The target was the probable GTP-binding protein EngB, from Bacteria.

Target sequence: MNATFILSAAKPEQFIKSSLPEICFAGRSNVGKSSMINKILNRKNLVKVGNTPGKTRLVNFFNIDDKYIFTDLPGYGYAAVSKSERAAWGRLIEYYFAKRENLSLCVLLLDIRRVPNDDDMKMIAAMQSRNVPLISVLTKADKLSNNDKAKQIKIISEKTGIDKANLIVFSAVTGTGKEQIWQEIEKITAI

Starting design, a 63-residue minibinder: MKKSKREKELEREFRKLMRLYRKWERTGDEKIFEEYQKLTLEMLEKFTPEEMLKEYYKFKKSQ

Modelled complex:
């Protein structure tokens, strides 16, 4: 698998234009999004893990085998950010979903241990505005027993309205769920 | 035809950007990632995404 960084964007006018099918990845800061992307690509540091407070938040574009664009959206949620920074970030995300013509799959990362919050529900609404498939990857599954996983899957499905069939249990530690995520990604190349 | 001064600058800076990113990936050194990010922001103020994407494919082809 040949995955390469293309470039970053801080503003909507900096977004690349590509004819390749695009998969976007979103989630709360520290949900494990970067670790998941690295794991499914068999890379250690392709996507930077962790956010540093006060640093510019970027949208990152990656070329995957000349078949896909992976778009790593900046994490959401509250660490010490101003109202103006949060508003600018919201406008960037809104513009992204309004304008990306080749967006073909939305991937929302949720921590399996938590009940989705209002920020998660806002992101779901933004993704659903695109009328493309939406899956959710439930991260940190290695932290729960099988009984607790089943309980949380039900809670998350009910809260989000996402069918259980579109929830994929994932662990970056064990690699659980990697093949299932790829099965969903590969469905979009049939189009 | 001959490359403009702008085109030469873009080619040079983009190759530097790609070398930083590969070094970051190889080492995990956060100081290298900070250098990469600083250069990225500087380049995004000077060059369009179209120019940078064209340079990306040129660089990729040369590998």
């Amino acid at each position: 698998m040949n995955a390469t960084f293309i470039l970053s964007a801080a503003k909507p006018e900096q977004f690349i234009k590509s004819s390749l099918p695009e998969i976007c990845f979103a989630g709360r800061s520290n949900v494990g999004k970067s670790s998941m992307i690295n794991k499914i690509l068999n890379r250690k540091n392709l996507v930077k893990v962790g956010n540093t407070p006060g640093k510019t938040r970027l949208v990152n574009f990656f070329n995957i085998d000349d078949k896909y664009i992976f778009t790593d959206l900046p994490g959401y949620g509250y660490a010490a950010v101003s109202k103006s920074e949060r508003a600018a970030w919201g406008r960037l995300i809104e513009y992204y979903f309004a304008k990306r013509e080749n967006l073909s799959l939305c991937v929302l990362l949720l921590d399996i241990r938590r009940v989705p919050n209002d920020d998660d529900m806002k992101m779901i609404a933004a993704m659903q505005s695109r009328n493309v498939p939406l899956i959710s990857v439930l991260t940190k599954a290695d932290k729960l027993s099988n009984n607790d996983k089943a309980k949380q899957i039900k809670i998350i499905s009910e809260k989000t309205g996402i069918d259980k069939a579109n929830l994929i249990v994932f662990s970056a530690v064990t690699g659980t769920g990697k093949e299932q995520i790829w099965q969903e990604i590969e469905k979009i190349t049939a189009i | 035809m001959k490359k403009s001064k702008r085109e030469k600058e873009l080619e040079r800076e983009f190759r530097k950007l790609m070398r930083l990113y590969r070094k970051w990936e190889r080492t995990g050194d956060e100081k290298i990632f900070e250098e990469y990010q600083k250069l990225t922001l500087e380049m995004l103020e000077k060059f369009t995404p179209e120019e940078m994407l064209k340079e990306y494919y040129k660089f990729k082809k040369s590998q």

No binding was measured at any point; the structures and every effect on affinity described here were computed by a model.

The first step combined three substitutions in the starting design, which served as the initial reference: Y to D at position 36, L to I at position 44 and Y to F at position 56. The variant was annotated as affinity-preserving, a predicted tie, and the reference stayed as it was. On helix 2, Y36 had rested against the target's F5 and hydrogen-bonded to S8, whereas D36 held no steady contact. I44 kept L44's contact with Q14 and added L7 and S8. On helix 3, F56 lost Y56's hydrogen bonds to T4 and N63 but still lay against T4, I6 and N63. The retained aromatic ring may have offset the missing hydroxyl.

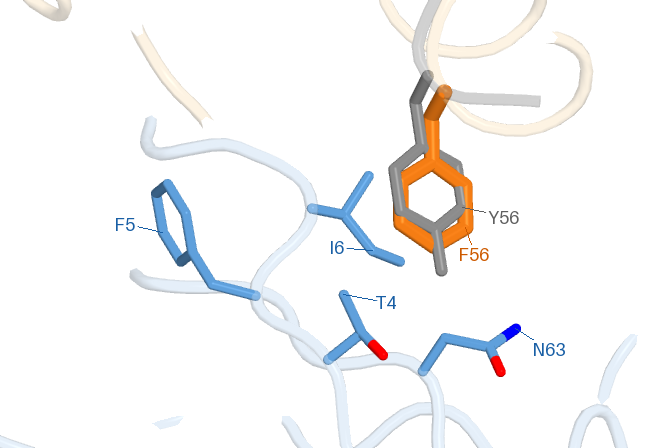
Close-up of Y to F at position 56, with the old side chain in gray, the new one in orange and the target's T4, F5, I6 and N63 in blue. Each close-up shows one of several predicted models, with close polar atoms joined by dashes; the text counts only contacts that most of the models share.

The next step, again from the starting design, took T to R at position 27, E to Q at position 30, L to M at position 41 and Y to I at position 56. Introduced into the binder together, they gave a predicted affinity that was severely compromised, and the reference was retained. In the reference, E30 formed a salt bridge with the target's K48, L41 lay against T56, Y56 held T4, I6 and N63, and T27 touched nothing steadily. The variant's placement was too uncertain for its new contacts to be read. Losing the aromatic ring at position 56 may have contributed, but the four changes cannot be separated.

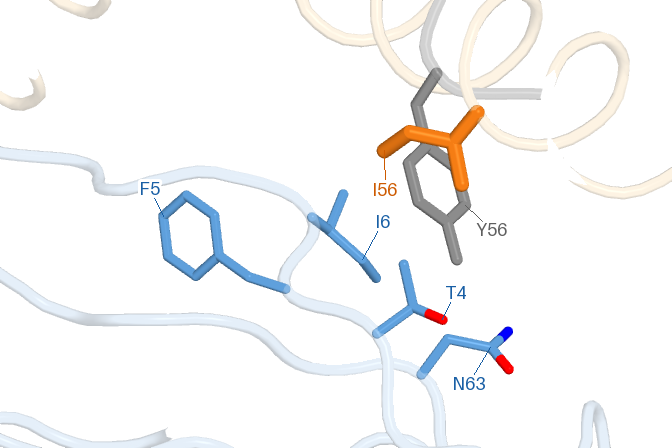
Close-up of Y to I at position 56, with the target's T4, F5, I6 and N63.

Another step placed K at position 25, D at position 30, N at position 34 and A at position 41, replacing E, E, E and L. Given these substitutions, the variant was expected to fall far short of the reference, which did not change. On helix 1, E25 had paired with the target's R43 through its side chain and with N45 through its own backbone, while also lying against N45 and L46. E34 had no steady partner. Here too the modelled placement was unreliable. K25 would bring a positive charge towards R43, a plausible source of repulsion.

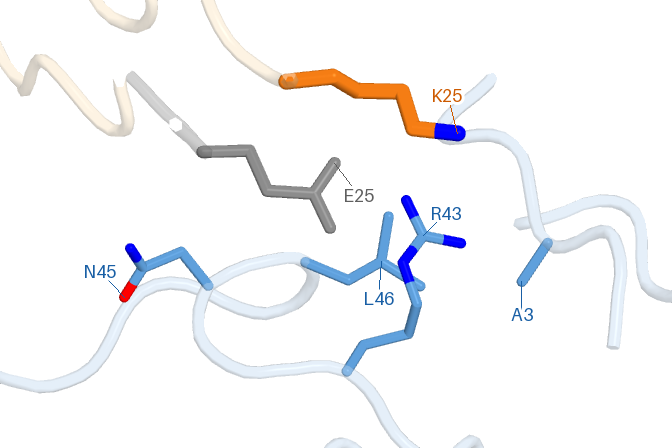
Close-up of E to K at position 25, with the target's A3, R43, N45 and L46.

Four substitutions followed: F to Y at position 14, W to Y at position 24, E to G at position 30 and E to D at position 34. One would expect this variant to bind the target more tightly than the reference, and all four were carried forward. W24 had hydrogen-bonded to the backbone of N45 and covered N45 and K48; Y24 instead hydrogen-bonded to the backbones of V47 and K48 and lay against N45 and V47. G30 gave up the salt bridge with K48, but D34 formed one with the same lysine. That transfer of charge pairing may have helped, though the step does not isolate it. Y14, like F14, made only marginal contact with I6.

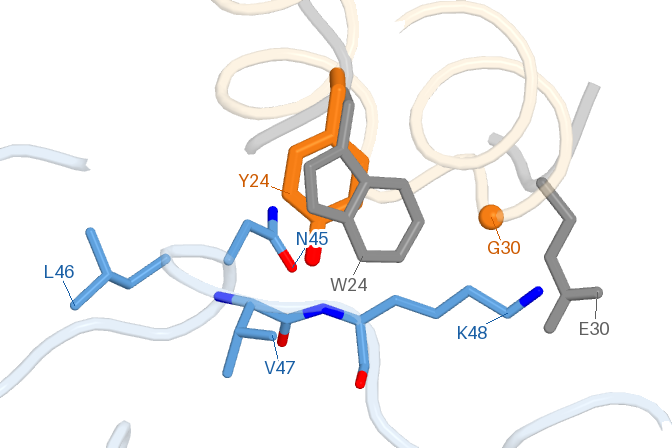
Close-up of W to Y at position 24 and E to G at position 30, with the target's N45, L46, V47 and K48.

From this new reference, the following step changed L to Q at position 44, T to S at position 48 and E to Q at position 50. It was evaluated for its effect on binding, and the predicted call was strongly unfavorable; the reference was kept. Q44 retained the contact with the target's Q14 and gained a hydrogen bond to the backbone of S8. S48, in a loop, remained without a steady contact, and Q50 only grazed K17. Elsewhere, Y24 lost its hydrogen bonds to V47 and K48. A polar side chain at position 44 may suit its surroundings less well than leucine, despite the added hydrogen bond.

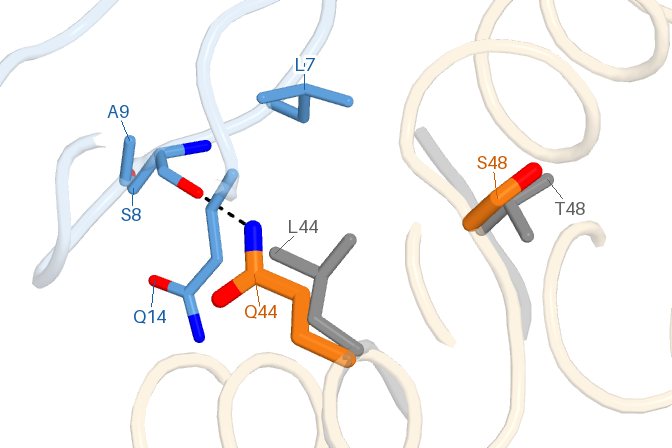
Close-up of L to Q at position 44 and T to S at position 48, with the target's L7, S8, A9 and Q14.

What was modelled next was E to R at position 25, L to M at position 41 and K to L at position 60, and the combination appeared to impair binding badly. The reference therefore stood. R25 kept the backbone hydrogen bond to N45 but set a positive charge near the target's R43, where E25 had made a salt bridge. M41 reduced L41's contacts with A9, A10 and L58 to slight ones. L60 touched T4 but lost K60's salt bridge with D66. Unfavorable charge at position 25 is a likely contributor, alongside the other losses.

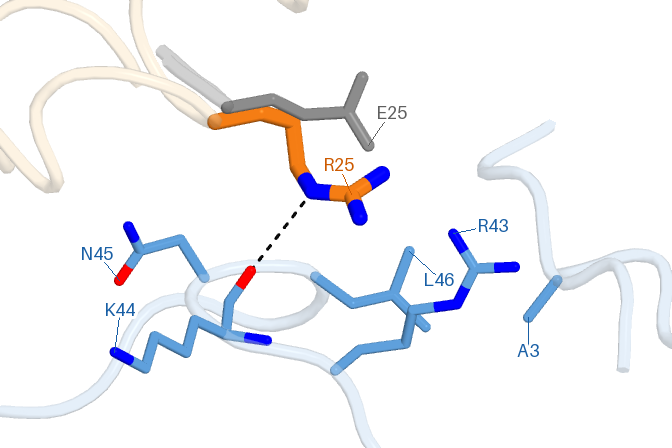
Close-up of E to R at position 25, with the target's A3, R43, K44, N45 and L46.

A further step brought G to E at position 30, F to Q at position 33, Y to L at position 36 and K to G at position 60. The variant was annotated, again by prediction, as affinity-lowering, and none of the four was adopted. E30 found no steady partner. Q33 hydrogen-bonded to the backbone of K48 but lost F33's contacts with the target's F5 and V47. L36 left F5, and G60 gave up the salt bridge with D66. The whole binder also shifted, and D34 separated from K48. Replacing the aromatic ring at position 33 with a polar group probably cost nonpolar contact.

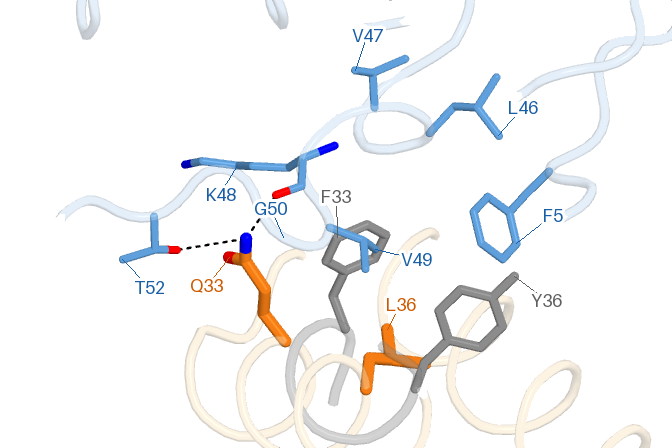
Close-up of F to Q at position 33 and Y to L at position 36, with the target's F5, L46, V47, K48, V49, G50 and T52.

The reference was then given D to N at position 34, P to Y at position 49, L to M at position 53 and Y to W at position 56. Introduced into the binder, this set gave a predicted affinity that was heavily compromised, so the reference persisted. N34 barely met K48, losing the salt bridge. Y49 exchanged P49's contacts with Q14 and F15 for L7, I16 and K17, while M53 gained contact with I6. W56 hydrogen-bonded to the backbone of F5 and lay against I6 and N63, but the binder had moved. The lost charge at position 34 offers one possible reason; the new helix 3 contacts did not compensate.

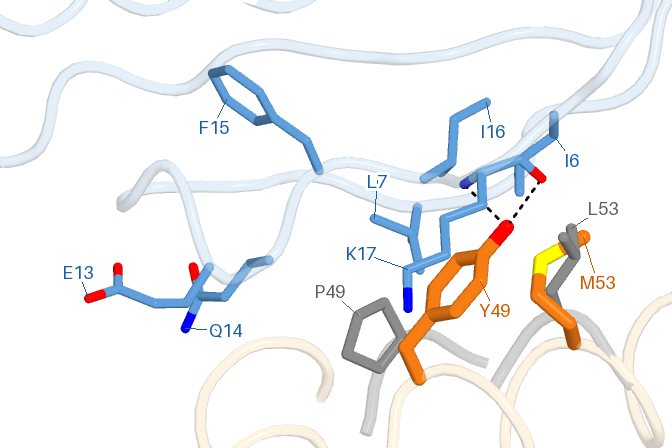
Close-up of P to Y at position 49 and L to M at position 53, with the target's I6, L7, E13, Q14, F15, I16 and K17.

The next step joined Y to W at position 21, Q to N at position 37 and M to P at position 52. Given these changes, the variant was expected to fall well short of the reference, which remained in place. W21 kept Y21's contact with the target's F5 and its hydrogen bond to the backbone of L46, and added contacts with L46 and F62. N37, however, lost Q37's hydrogen bonds to S8 and N60, perhaps because its side chain is shorter. P52 lay against L7, which M52 had only grazed. The extra contacts at position 21 clearly did not predict the outcome.

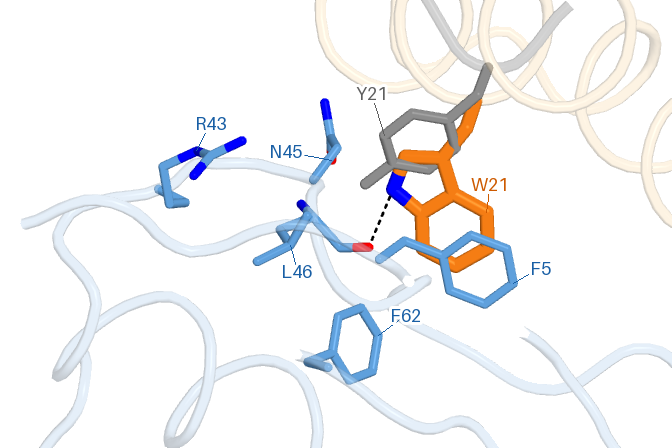
Close-up of Y to W at position 21, with the target's F5, R43, N45, L46 and F62.

Y to F at position 24, D to E at position 34 and Y to F at position 56 came next. One would expect this variant to bind the target more weakly than the reference, which was left unaltered. F24 lost the hydrogen bonds to the backbones of V47 and K48 and kept contact only with K48. E34 moved to K55, giving up D34's salt bridge with K48. F56 lost the hydrogen bonds to T4 and N63 but remained against T4, I6 and N63. The missing hydroxyl at position 24 may have mattered, since it had supported two hydrogen bonds.

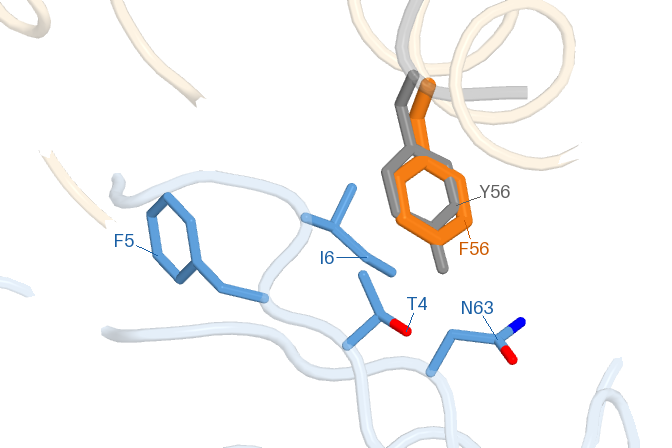
Close-up of Y to F at position 56, with the target's T4, F5, I6 and N63.

Another combination placed R at position 24, M at position 44 and D at position 56, in place of Y, L and Y. It was evaluated for its effect on binding, and the computed call was strongly unfavorable; nothing was carried over. The reference used Y24 against N45 and V47, L44 against Q14, and Y56 against T4 and I6. The model gave no dependable placement for the variant, so the replacement contacts remain unknown. A small, charged aspartate is a poor substitute for an aromatic ring beside I6, which may be part of the explanation.

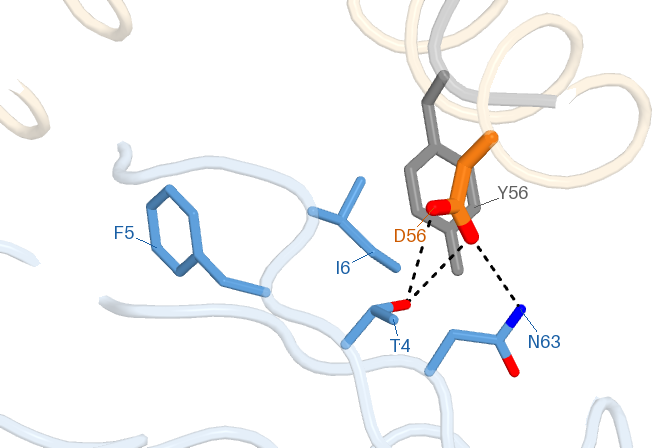
Close-up of Y to D at position 56, with the target's T4, F5, I6 and N63.

What was modelled in the following step was K to R at position 3, Y to F at position 21 and Y to T at position 36, and it appeared to enhance binding to the target. All three entered the reference. R3, like K3, had no steady contact. F21 lost the hydrogen bond to the backbone of L46 but lay against F5, L46 and F62. T36 kept the contact with F5 through a much smaller side chain. L17 and M18 also reached F5, while F33 withdrew from F5 and V47. Phenylalanine at position 21 may suit this largely nonpolar patch without tryptophan's extra bulk.

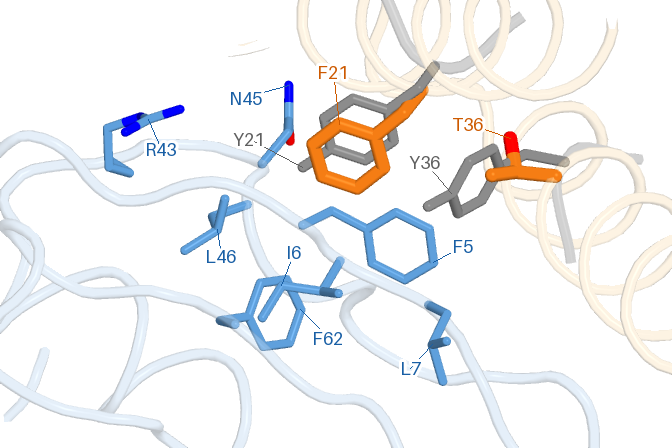
Close-up of Y to F at position 21 and Y to T at position 36, with the target's F5, I6, L7, R43, N45, L46 and F62.

The updated reference next received T to S at position 40, Y to F at position 56 and F to W at position 59. The variant was annotated as affinity-enhancing by prediction, and all three substitutions were retained. S40 exchanged T40's contact with L7 for a hydrogen bond to the backbone of S8. F56 gave up a hydrogen bond to T4 but preserved the contacts with T4, I6 and N63. W59 lay against T4, where F59 had held nothing steady; its larger aromatic surface may have helped. L44 and L53 also gained contacts, with L7 and I16.

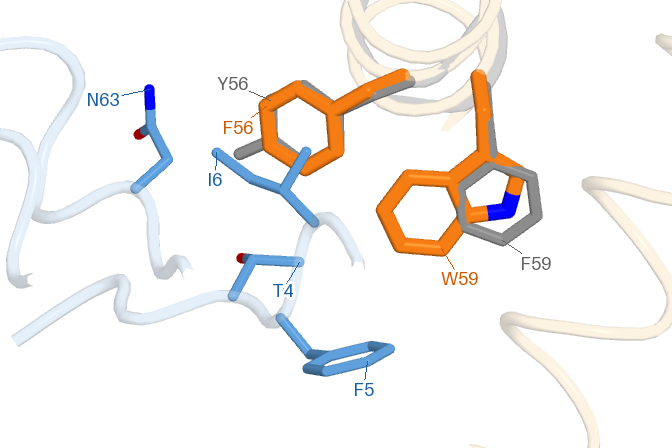
Close-up of Y to F at position 56 and F to W at position 59, with the target's T4, F5, I6 and N63.

The step after that used E to W at position 25, T to Y at position 36 and L to E at position 53. Introduced into the binder, the three gave a predicted affinity that was greatly compromised, and the reference was not replaced. W25 still touched R43 but could not form E25's salt bridge. Y36 kept the contact with F5. E53 hydrogen-bonded to the backbones of K17 and S18, but lost L53's contacts with I6 and I16. A charged side chain is probably ill suited to that nonpolar pair.

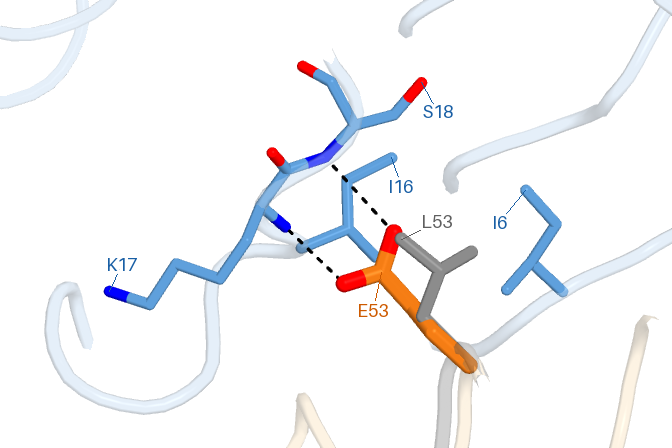
Close-up of L to E at position 53, with the target's I6, I16, K17 and S18.

A step on helices 1 and 2 then introduced M to L at position 18, T to M at position 36, Q to I at position 37 and S to A at position 40. Given these substitutions, the variant was expected to fall short of the reference, which again held. L18 only skimmed T4 and F5, while M36 stayed against F5. I37 touched F5 and S8 but lost Q37's hydrogen bond to N60 and its contact with L58. A40 reached F5 but lost S40's hydrogen bond to the backbone of S8. The nonpolar side chains at positions 37 and 40 could not replace those hydrogen bonds, a likely part of the decline.

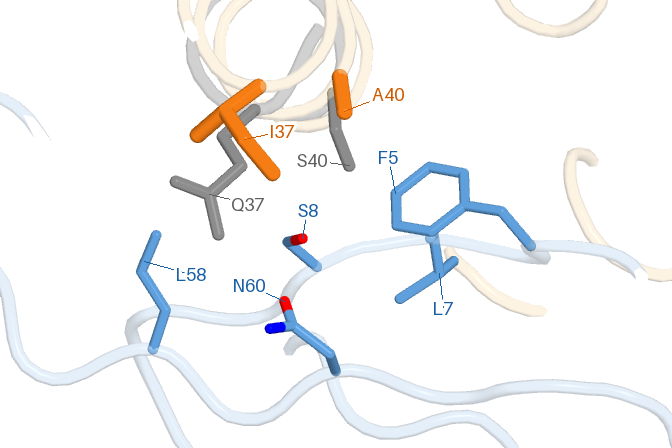
Close-up of Q to I at position 37 and S to A at position 40, with the target's F5, L7, S8, L58 and N60.

The overall best was therefore the reference established with S40, F56 and W59, which was predicted to bind far better than the starting design.

Final design: MKRSKREKELEREYRKLMRLFRKYERTGDGKIFDETQKLSLEMLEKFTPEEMLKEFYKWKKSQ

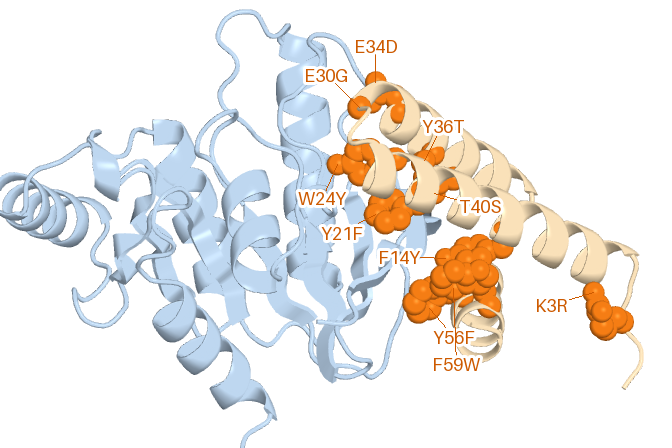
The whole final complex, with the target in pale blue, the binder in pale orange and the side chains that differ from the start shown as orange spheres.

For this target, the predictions favored a binder that matched charge at the edges and kept nonpolar contact between them. Position 25 called for an acid facing R43: lysine, arginine and tryptophan all appeared in much weaker variants. Position 34 favored aspartate, paired with K48, over asparagine or glutamate, while glycine was acceptable at position 30 once D34 was present. K60, paired with D66, was also worth keeping.

Around F5, the predictions favored phenylalanine at position 21 and a small threonine at position 36. Tyrosine was favored at position 24, where it could hydrogen-bond to the target's backbone. Glutamine at position 37 and serine at position 40 supplied polar contacts near S8 and N60. Leucine was the safest choice at positions 41 and 53; position 44 favored leucine, with isoleucine tolerated in one combination. Position 56 favored phenylalanine against T4, I6 and N63: its hydroxyl seemed dispensable, but isoleucine, aspartate and tryptophan all came in much weaker sets. Tryptophan at position 59 added contact with T4.

The changes to avoid were positive charge near R43, loss of the acid facing K48, and polar or charged replacements at positions 44 and 53. Because substitutions were always made in groups, these remain preferences suggested by the predictions, not separately established effects.